Substitutions in a minibinder against a Bacteroidota chemoreceptor zinc-binding domain

A tyrosine on one of the target's helices offers a binder both an aromatic ring to rest against and a hydroxyl for hydrogen bonding. It lies in a largely helical site that mixes hydrophobic side chains with lysines. The target is a chemoreceptor zinc-binding domain-containing protein from unclassified Bacteroidota, possibly represented here by a single domain, and the binder has 94 residues. None of these binders has been made or assayed, so all structures and binding effects are predictions.

Target sequence: MNIDFYLAKHKHLMWKIRLKAFLIGLKDMEEKQVVSHHDCDLGKWLDNFAMNEYKNIEELKKLEKLHIKMHNVVADIVRVKNENNMEEACKLYKMMKAYSDNIIALLDIVDNKLKQIG

Starting binder: NKREFKKELLVDLVEDLIRLSPGNGMSLKEVIDWFKENPDTFDIIILKRLIKRLKKFKKKYGMSEEIYEELKEFLKKMLKRKKKKKKKKKFKIN

A model of the two together, with the target as the first chain:
């Protein structure tokens, strides 16, 4: 089962844009609308295929851990913003941004490694 | 502070729009569409920051010279419009 790494990065960036629109007050969002890491396409690929097929790629293990952290921090941002705690939302956003930068970097590394195997 | 955080969120948002399709006109379209849909969101300060940072975004994400110049000119046009609106608002007594 192949994942489109370009599409995965694109969806990741679209989610970040949606989150920022929410934080600015342009869009509404509820915590329950933040899907579980198991329910997005990247999460499904990691859970159901990649971790079994590519056990020796350390960047996949790092990617899985960061992906879980990313979904959790996004849910927390949405919750605290809806509780009118913009100070905590700012702190969590900074954490989310760091996780996001690392996720994109790991997607590129994994993409290149999988191309070399193939 | 909260006001500075919102301004940096908007700059980060435009950066992410550029990252979606840096090598073609899609990033230009996405930024233009955002400005059209949210015309009061981007104040003079945010527009100045975007113009200043756009060269860095071009290098970081591999934006073509043509797309960079078109996006820069669009942002400059928006900045000019915002400055013109500010002058008209000074005219109004309310």
């Amino acid at each position: 089962m192949n994942i489109d790494f370009y599409l995965a990065k694109h969806k990741h960036l679209m989610w970040k844009i949606r989150l920022k629109a929410f934080l600015i007050g342009l869009k509404d969002m509820e915590e329950k609308q933040v899907v579980s890491h198991h329910d997005c396409d990247l999460g499904k690929w990691l859970d159901n295929f990649a971790m079994n097929e590519y056990k020796n790629i350390e960047e996949l293990k790092k990617l899985e851990k960061l992906h879980i952290k990313m979904h959790n921090v996004v849910a927390d941002i949405v919750r605290v913003k809806n509780e009118n705690n913009m100070e905590e939302a700012c702190k969590l956003y900074k954490m989310m941004k760091a996780y996001s930068d690392n996720i994109i970097a790991l997607l590129d590394i994994v993409d290149n490694k999988l191309k070399q195997i193939g | 502070n909260k006001r500075e955080f919102k301004k940096e969120l908007l700059v980060d948002l435009v950066e992410d729009l550029i990252r979606l399709s840096p090598g073609n006109g899609m990033s230009l379209k996405e930024v233009i569409d955002w400005f059209k849909e949210n015309p009061d969101t981007f104040d003079i300060i945010i527009l100045k920051r975007l113009i200043k940072r756009l060269k860095k975004f071009k290098k970081k994400y591999g934006m073509s010279e043509e797309i960079y110049e078109e996006l820069k000119e669009f942002l400059k046009k928006m900045l000019k419009r915002k400055k013109k609106k500010k002058k008209k608002k000074k005219f109004k007594i309310n």

The tyrosine is target Y93. In the starting model, the binder's first helix runs from target M86 and Y93, past I24, K20 and I17, to H10 and Y6, while its second helix and an adjoining loop reach target L26. Every substitution is in the binder, and each variant is compared with the reference, the best design up to that point.

N38->Q lengthens a loop side chain that rests against target L26. The modelled interaction gets much weaker. Glutamine still reaches L26, while binder D16 loses touch with target L13, a small shift that does not explain so large an effect.

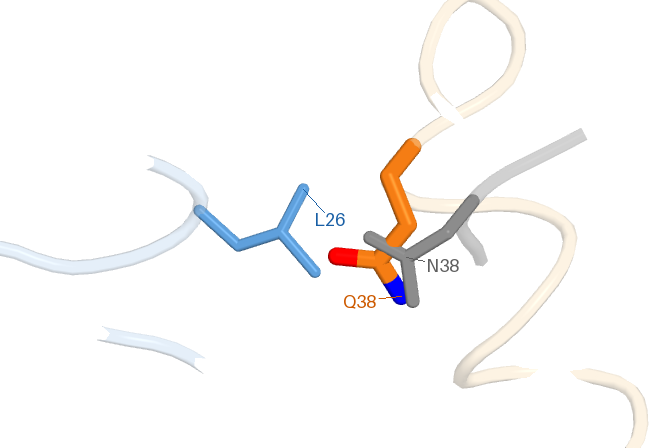
N38->Q beside target L26, with the old side chain in gray, the new one in orange and target residues in blue. In every panel, a dashed line is a polar contact in that particular model; the text follows the consensus of the predictions, so the two can differ.

I46->V shortens a residue in the third helix that has no stable contact with the target. The variant outperforms the reference in silico and replaces it. Valine makes no lasting contact either, so any benefit is presumably indirect, perhaps through the binder's own packing.

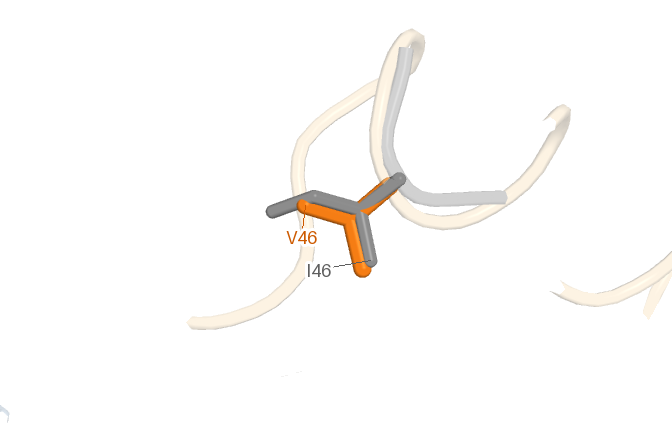
I46->V, with no target residue near enough to show.

R19->I replaces a first-helix arginine that lies against target L13, close to the like charge of target K16. This is predicted to weaken binding sharply. Isoleucine keeps the L13 contact, binder D12 gains a backbone hydrogen bond with target K20, and binder L9 loses K20. Removing the repulsion is evidently not enough, and a branched, wholly nonpolar side chain may suit this partly charged spot poorly.

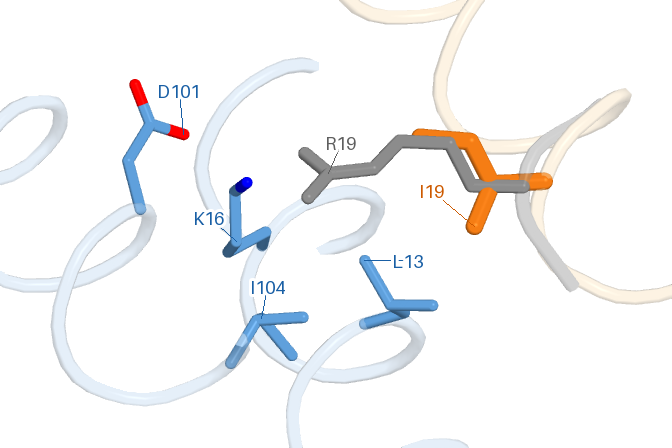
R19->I with target L13, K16, D101 and I104.

D12->A removes a first-helix carboxylate from a residue that touches target K20, hydrogen bonds to Y93 and forms a salt bridge with K97. The variant scores below the reference. Alanine retains only the K20 contact, and binder D16 also loses its salt bridge to target K16. The lost polar bonds probably outweigh new contacts from binder L13 to target A21 and binder T41 to target L26.

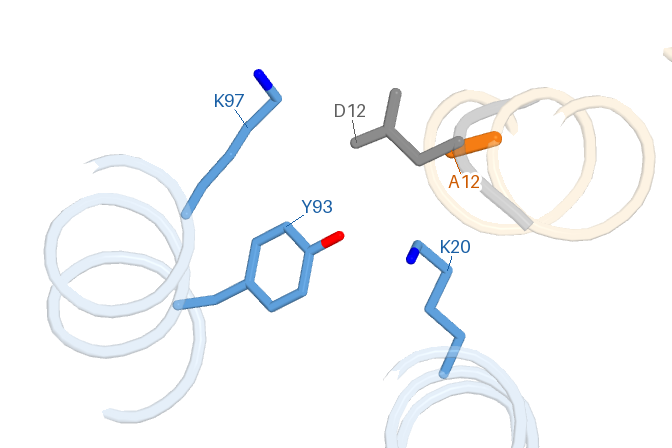
D12->A with target K20, Y93 and K97.

D33->K reverses the charge of a second-helix residue with no persistent target contact. The modelled interaction gets stronger, and this variant, which also carries V46, becomes the reference. The lysine does not engage the target, so the contacts leave the gain unexplained.

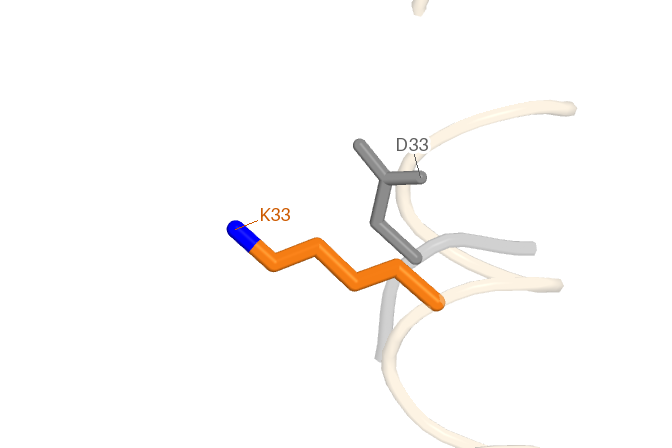
D33->K, with no target residue within drawing range.

L10->V + L17->M + R19->N + L20->P alters the first helix, where L10 touches target I24, L17 touches target I17, R19 touches target L13, and L20 lies across target H10, L13, M14 and I17. The combination underperforms badly in silico. V10 keeps I24, but M17, N19 and P20 have no stable contacts, and binder D16 loses its salt bridge to target K16. Proline may distort this end of the helix, although its effect cannot be separated from the others.

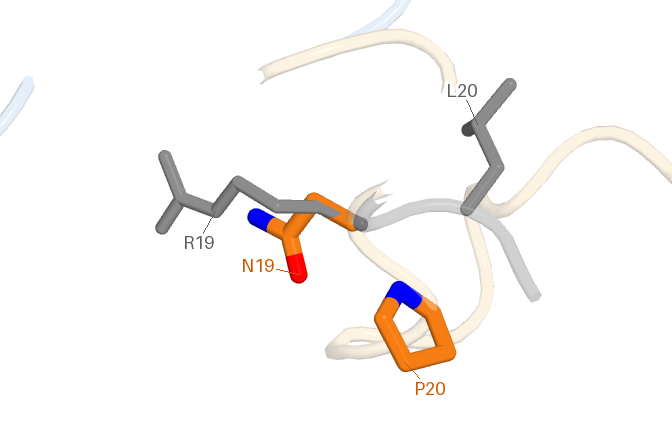
L20->P and R19->N, with the old binder overlaid on the new pose and no target residue near enough to show.

F5->Q + K6->R + D16->S + R19->M also falls in the first helix. F5 sits against target M86, A89, C90 and Y93, and K6 against target I24. D16 pairs with target K16 and K20 and touches I17, and R19 meets target L13. Predicted binding is far weaker, and the model cannot place the binder reliably. Losing an aromatic anchor and the salt bridges together is a plausible cause.

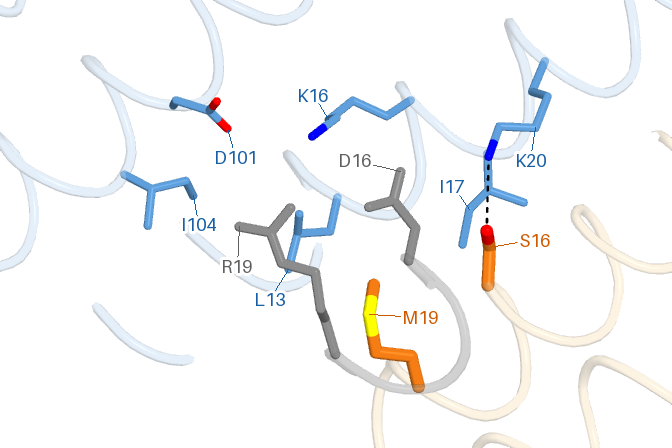
D16->S and R19->M with target L13, K16, I17 and K20.

F5->M + D12->L + L13->P + R19->S changes the ring beside target Y93, the aspartate bonded to Y93 and K97, the leucine against target K20 and the arginine against target L13. The variant scores far below the reference. No dependable binding arrangement emerges. A mid-helix proline and the missing carboxylate could each contribute, but neither is isolated here.

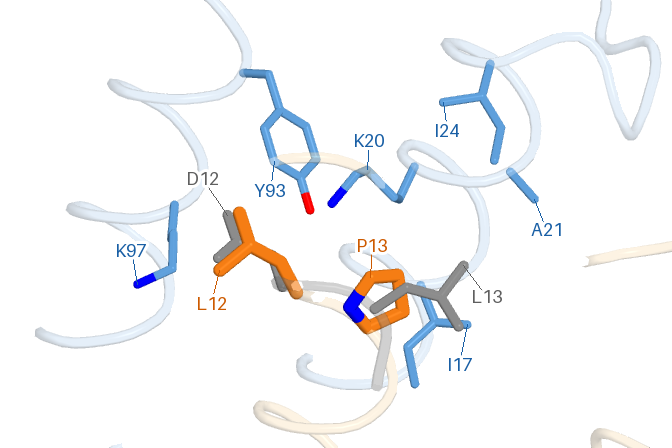
L13->P and D12->L with target I17, K20, Y93 and K97.

I45->K puts a charge on the third helix, at a position with no regular target contact. The modelled interaction is essentially unchanged, and I45 stays. Lysine likewise makes no lasting contact, consistent with a position outside the interface.

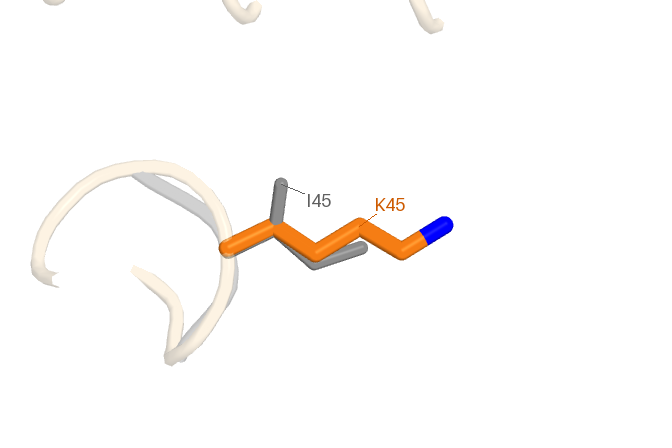
I45->K, with no target residue close enough to appear.

R49->T removes a charge from the same helix, again at a residue that does not consistently meet the target. The variant scores level with the reference and is not adopted. Threonine stays clear of the target too. Binder E8 gains a salt bridge to target K97 while binder K6 loses target I24, changes that may offset each other.

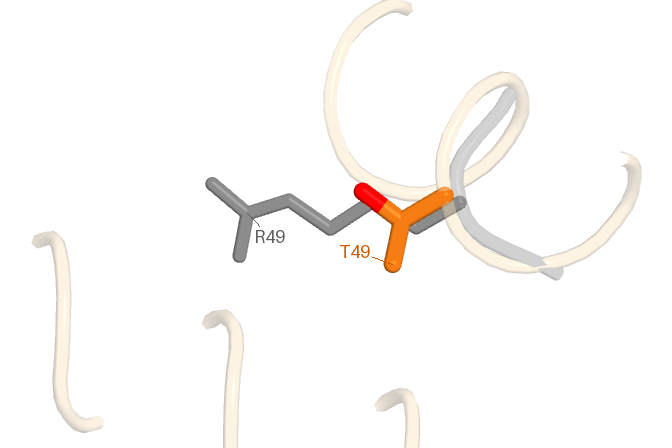
R49->T, with no target residue near enough to draw.

K2->R + F5->G + R19->Q + L20->H changes both ends of the first helix. K2 touches target M86 and F5 covers the patch from M86 to Y93, while R19 meets target L13 and L20 covers H10, L13, M14 and I17. In silico, the variant underperforms by a wide margin. Its position on the target is uncertain, plausibly because both ends give up hydrophobic packing at once.

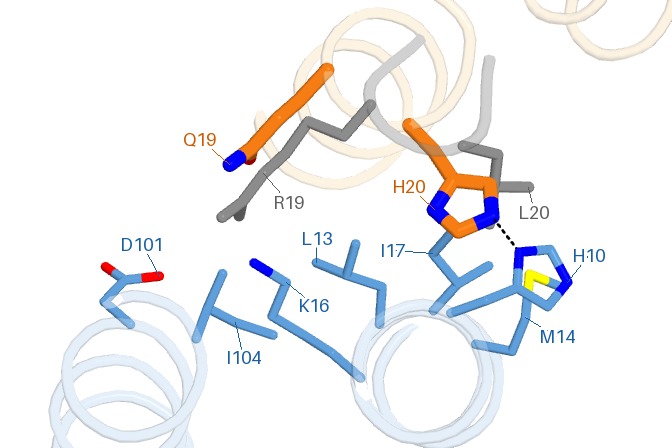
L20->H and R19->Q with target H10, L13, M14, K16 and I17.

K2->Y + F5->Y + L9->I + N38->L involves the binder residues on target M86, on the M86 to Y93 patch, on K20, L23, I24 and Y93, and on L26, respectively. The set is predicted to weaken binding. Y2 keeps M86 and adds a hydrogen bond to the backbone of target L23, and I9 and L38 keep their predecessors' partners, but Y5 touches only C90. That reduced coverage may be responsible, though the substitution at 38 could also matter.

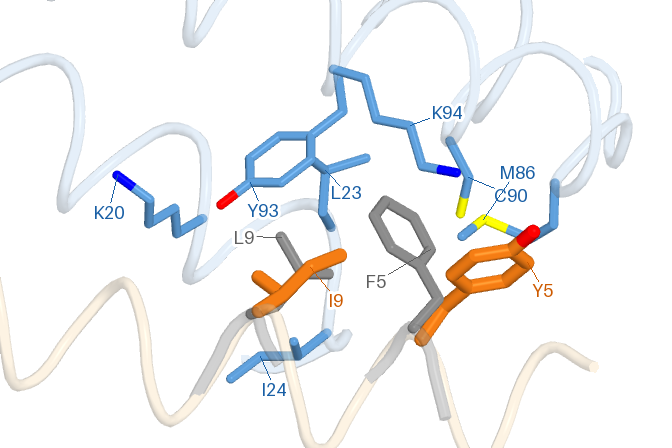
L9->I and F5->Y with target L23, I24, M86, C90 and Y93.

L17->M, now on its own, exchanges a first-helix leucine against target I17 for a more flexible side chain. The modelled interaction gets weaker. Methionine still touches I17, binder R19 gains a salt bridge to target D101, and binder L9 loses target K20. Leucine's shape may fit better, but the contacts give no clear answer.

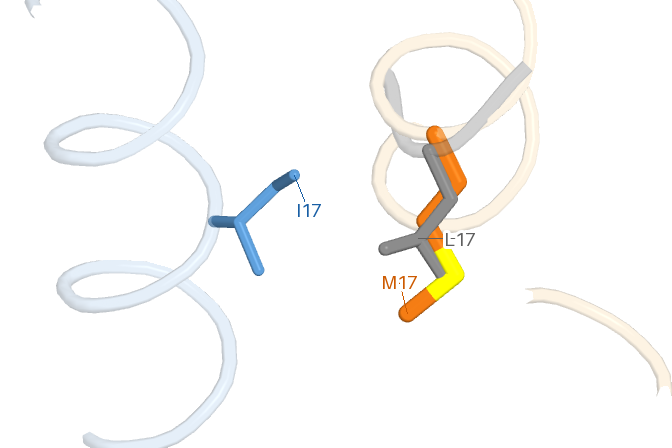
L17->M beside target I17.

R19->H places a small polar ring where arginine meets target L13 near K16. Predicted binding is about the same, and R19 is retained. Histidine touches target L13 and I104 without the like-charge pairing. Binder L9 again loses target K20, so that loss alone seems tolerable. Taken with the isoleucine variant, this suggests that polarity or shape matters more at 19 than a full positive charge.

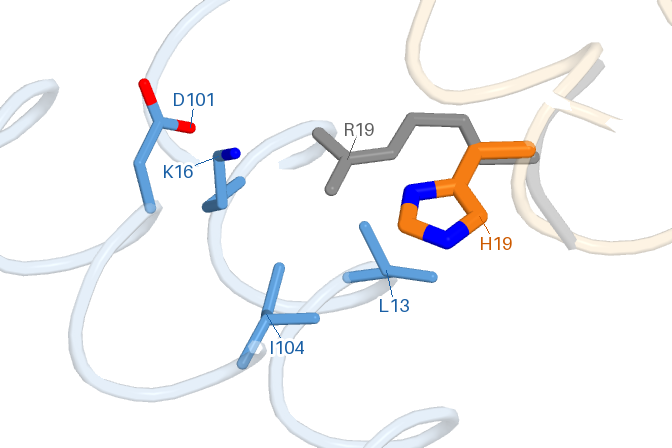
R19->H with target L13, K16, D101 and I104.

L9->V + P22->A + W34->F + T41->A spans the first two helices and a loop. L9 contacts target K20, L23, I24 and Y93, P22 has no stable partner, W34 rests on target L26, and T41 grazes target I24 and L26. The variant scores above the reference and takes its place. V9 and F34 keep the same partners, A22 remains free of steady contact, and A41 just brushes L26. Binder L13 gains target I17 and A21 and binder R19 gains target I104, while F5 loses target A89. Smaller side chains and the removal of a helical proline may let the helix settle better, but no single substitution can be credited.

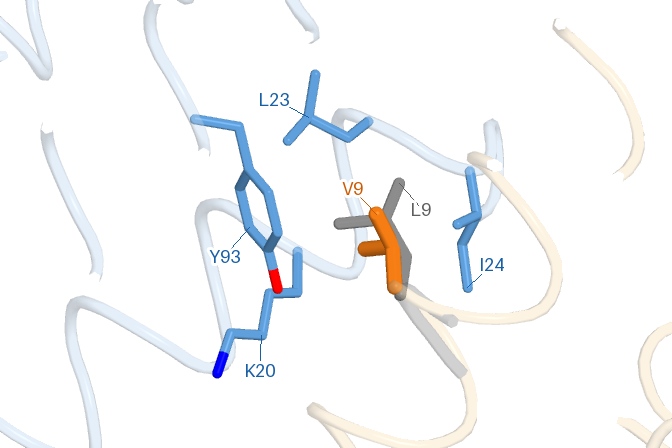
L9->V with target K20, L23, I24 and Y93.

D16->V makes a hydrophobic residue of the aspartate that bridges target K16 and K20 and touches I17. It underperforms in silico. Valine contacts target L13 and I17, but the salt bridges disappear and binder L20 loses target M14. The nonpolar contact apparently cannot replace charge pairing with the lysines.

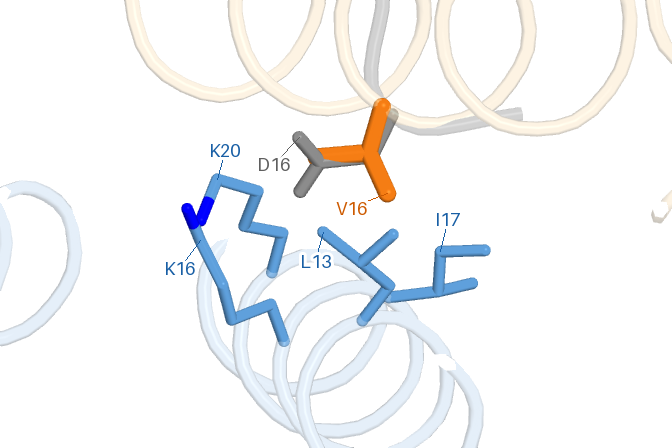
D16->V with target L13, K16, I17 and K20.

D16->W + G23->I + F34->W + N38->L enlarges the lysine-bridging aspartate, a first-helix glycine with a backbone hydrogen bond to target Y6, and both residues resting on target L26. The modelled interaction gets far weaker. The binder has no trustworthy placement, possibly because added bulk compounds the loss of the salt bridges.

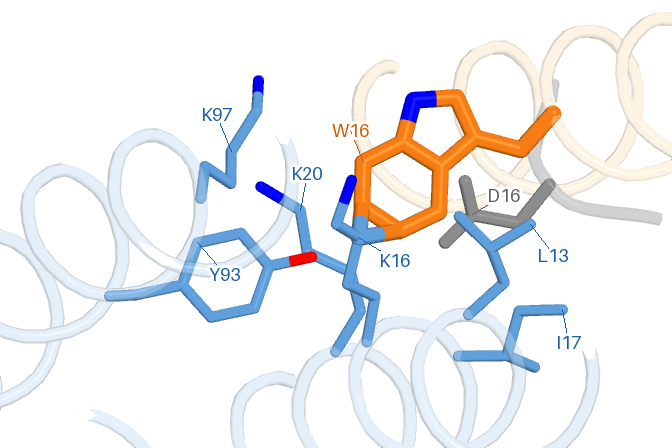
D16->W with target L13, K16, I17 and K20.

L13->D introduces a charge midway along the first helix, where leucine contacts target I17, K20 and A21. This is predicted to weaken binding greatly. Aspartate touches I17 and K20 and forms a salt bridge with K20, but A21 is lost and the binder docks differently. The cost of a carboxylate on this hydrophobic patch likely exceeds the value of the ion pair.

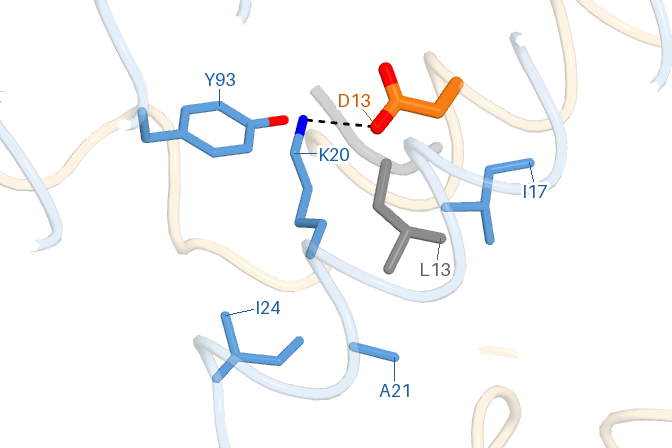
L13->D with target I17, K20, A21, I24 and Y93.

The best design overall carries L9->V + P22->A + D33->K + W34->F + T41->A + I46->V. It scores far above the starting binder in silico, and its interface is predicted with confidence.

Final binder: NKREFKKEVLVDLVEDLIRLSAGNGMSLKEVIKFFKENPDAFDIIVLKRLIKRLKKFKKKYGMSEEIYEELKEFLKKMLKRKKKKKKKKKFKIN

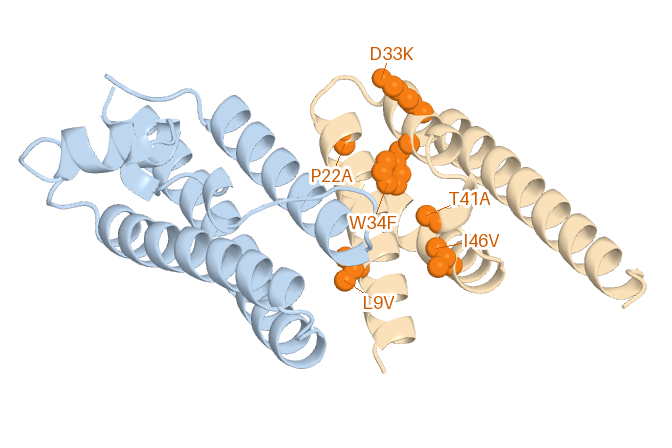
The final complex, with the target in pale blue, the binder in pale orange and side chains that differ from the start as orange spheres.

The predictions favor an unbroken first helix that lays hydrophobic side chains along the site. Binder F5 covers target L23, M86, C90 and Y93, V9 and L10 meet target I24, L13 and L17 meet target I17, and L20 covers target H10, L13 and M14. Single substitutions support leucine at 13 and 17, whereas the case for F5 and L20 rests on combined changes. Beside this stripe, the models favor aspartates at binder 12, for target Y93 and K97, and at 16, for target K16 and K20. Binder 19 accepts arginine or histidine, while an aromatic residue at 34 and asparagine at 38 meet target L26.

The predictions disfavor nonpolar replacements for either aspartate, a negative charge at binder 13, isoleucine at 19 and glutamine at 38. They also argue, less directly, against proline or added bulk in the contacting stretch of the first helix. The computed gains come from changes outside the interface and from one group of mostly smaller side chains, all leaving the hydrophobic stripe and its paired charges in place.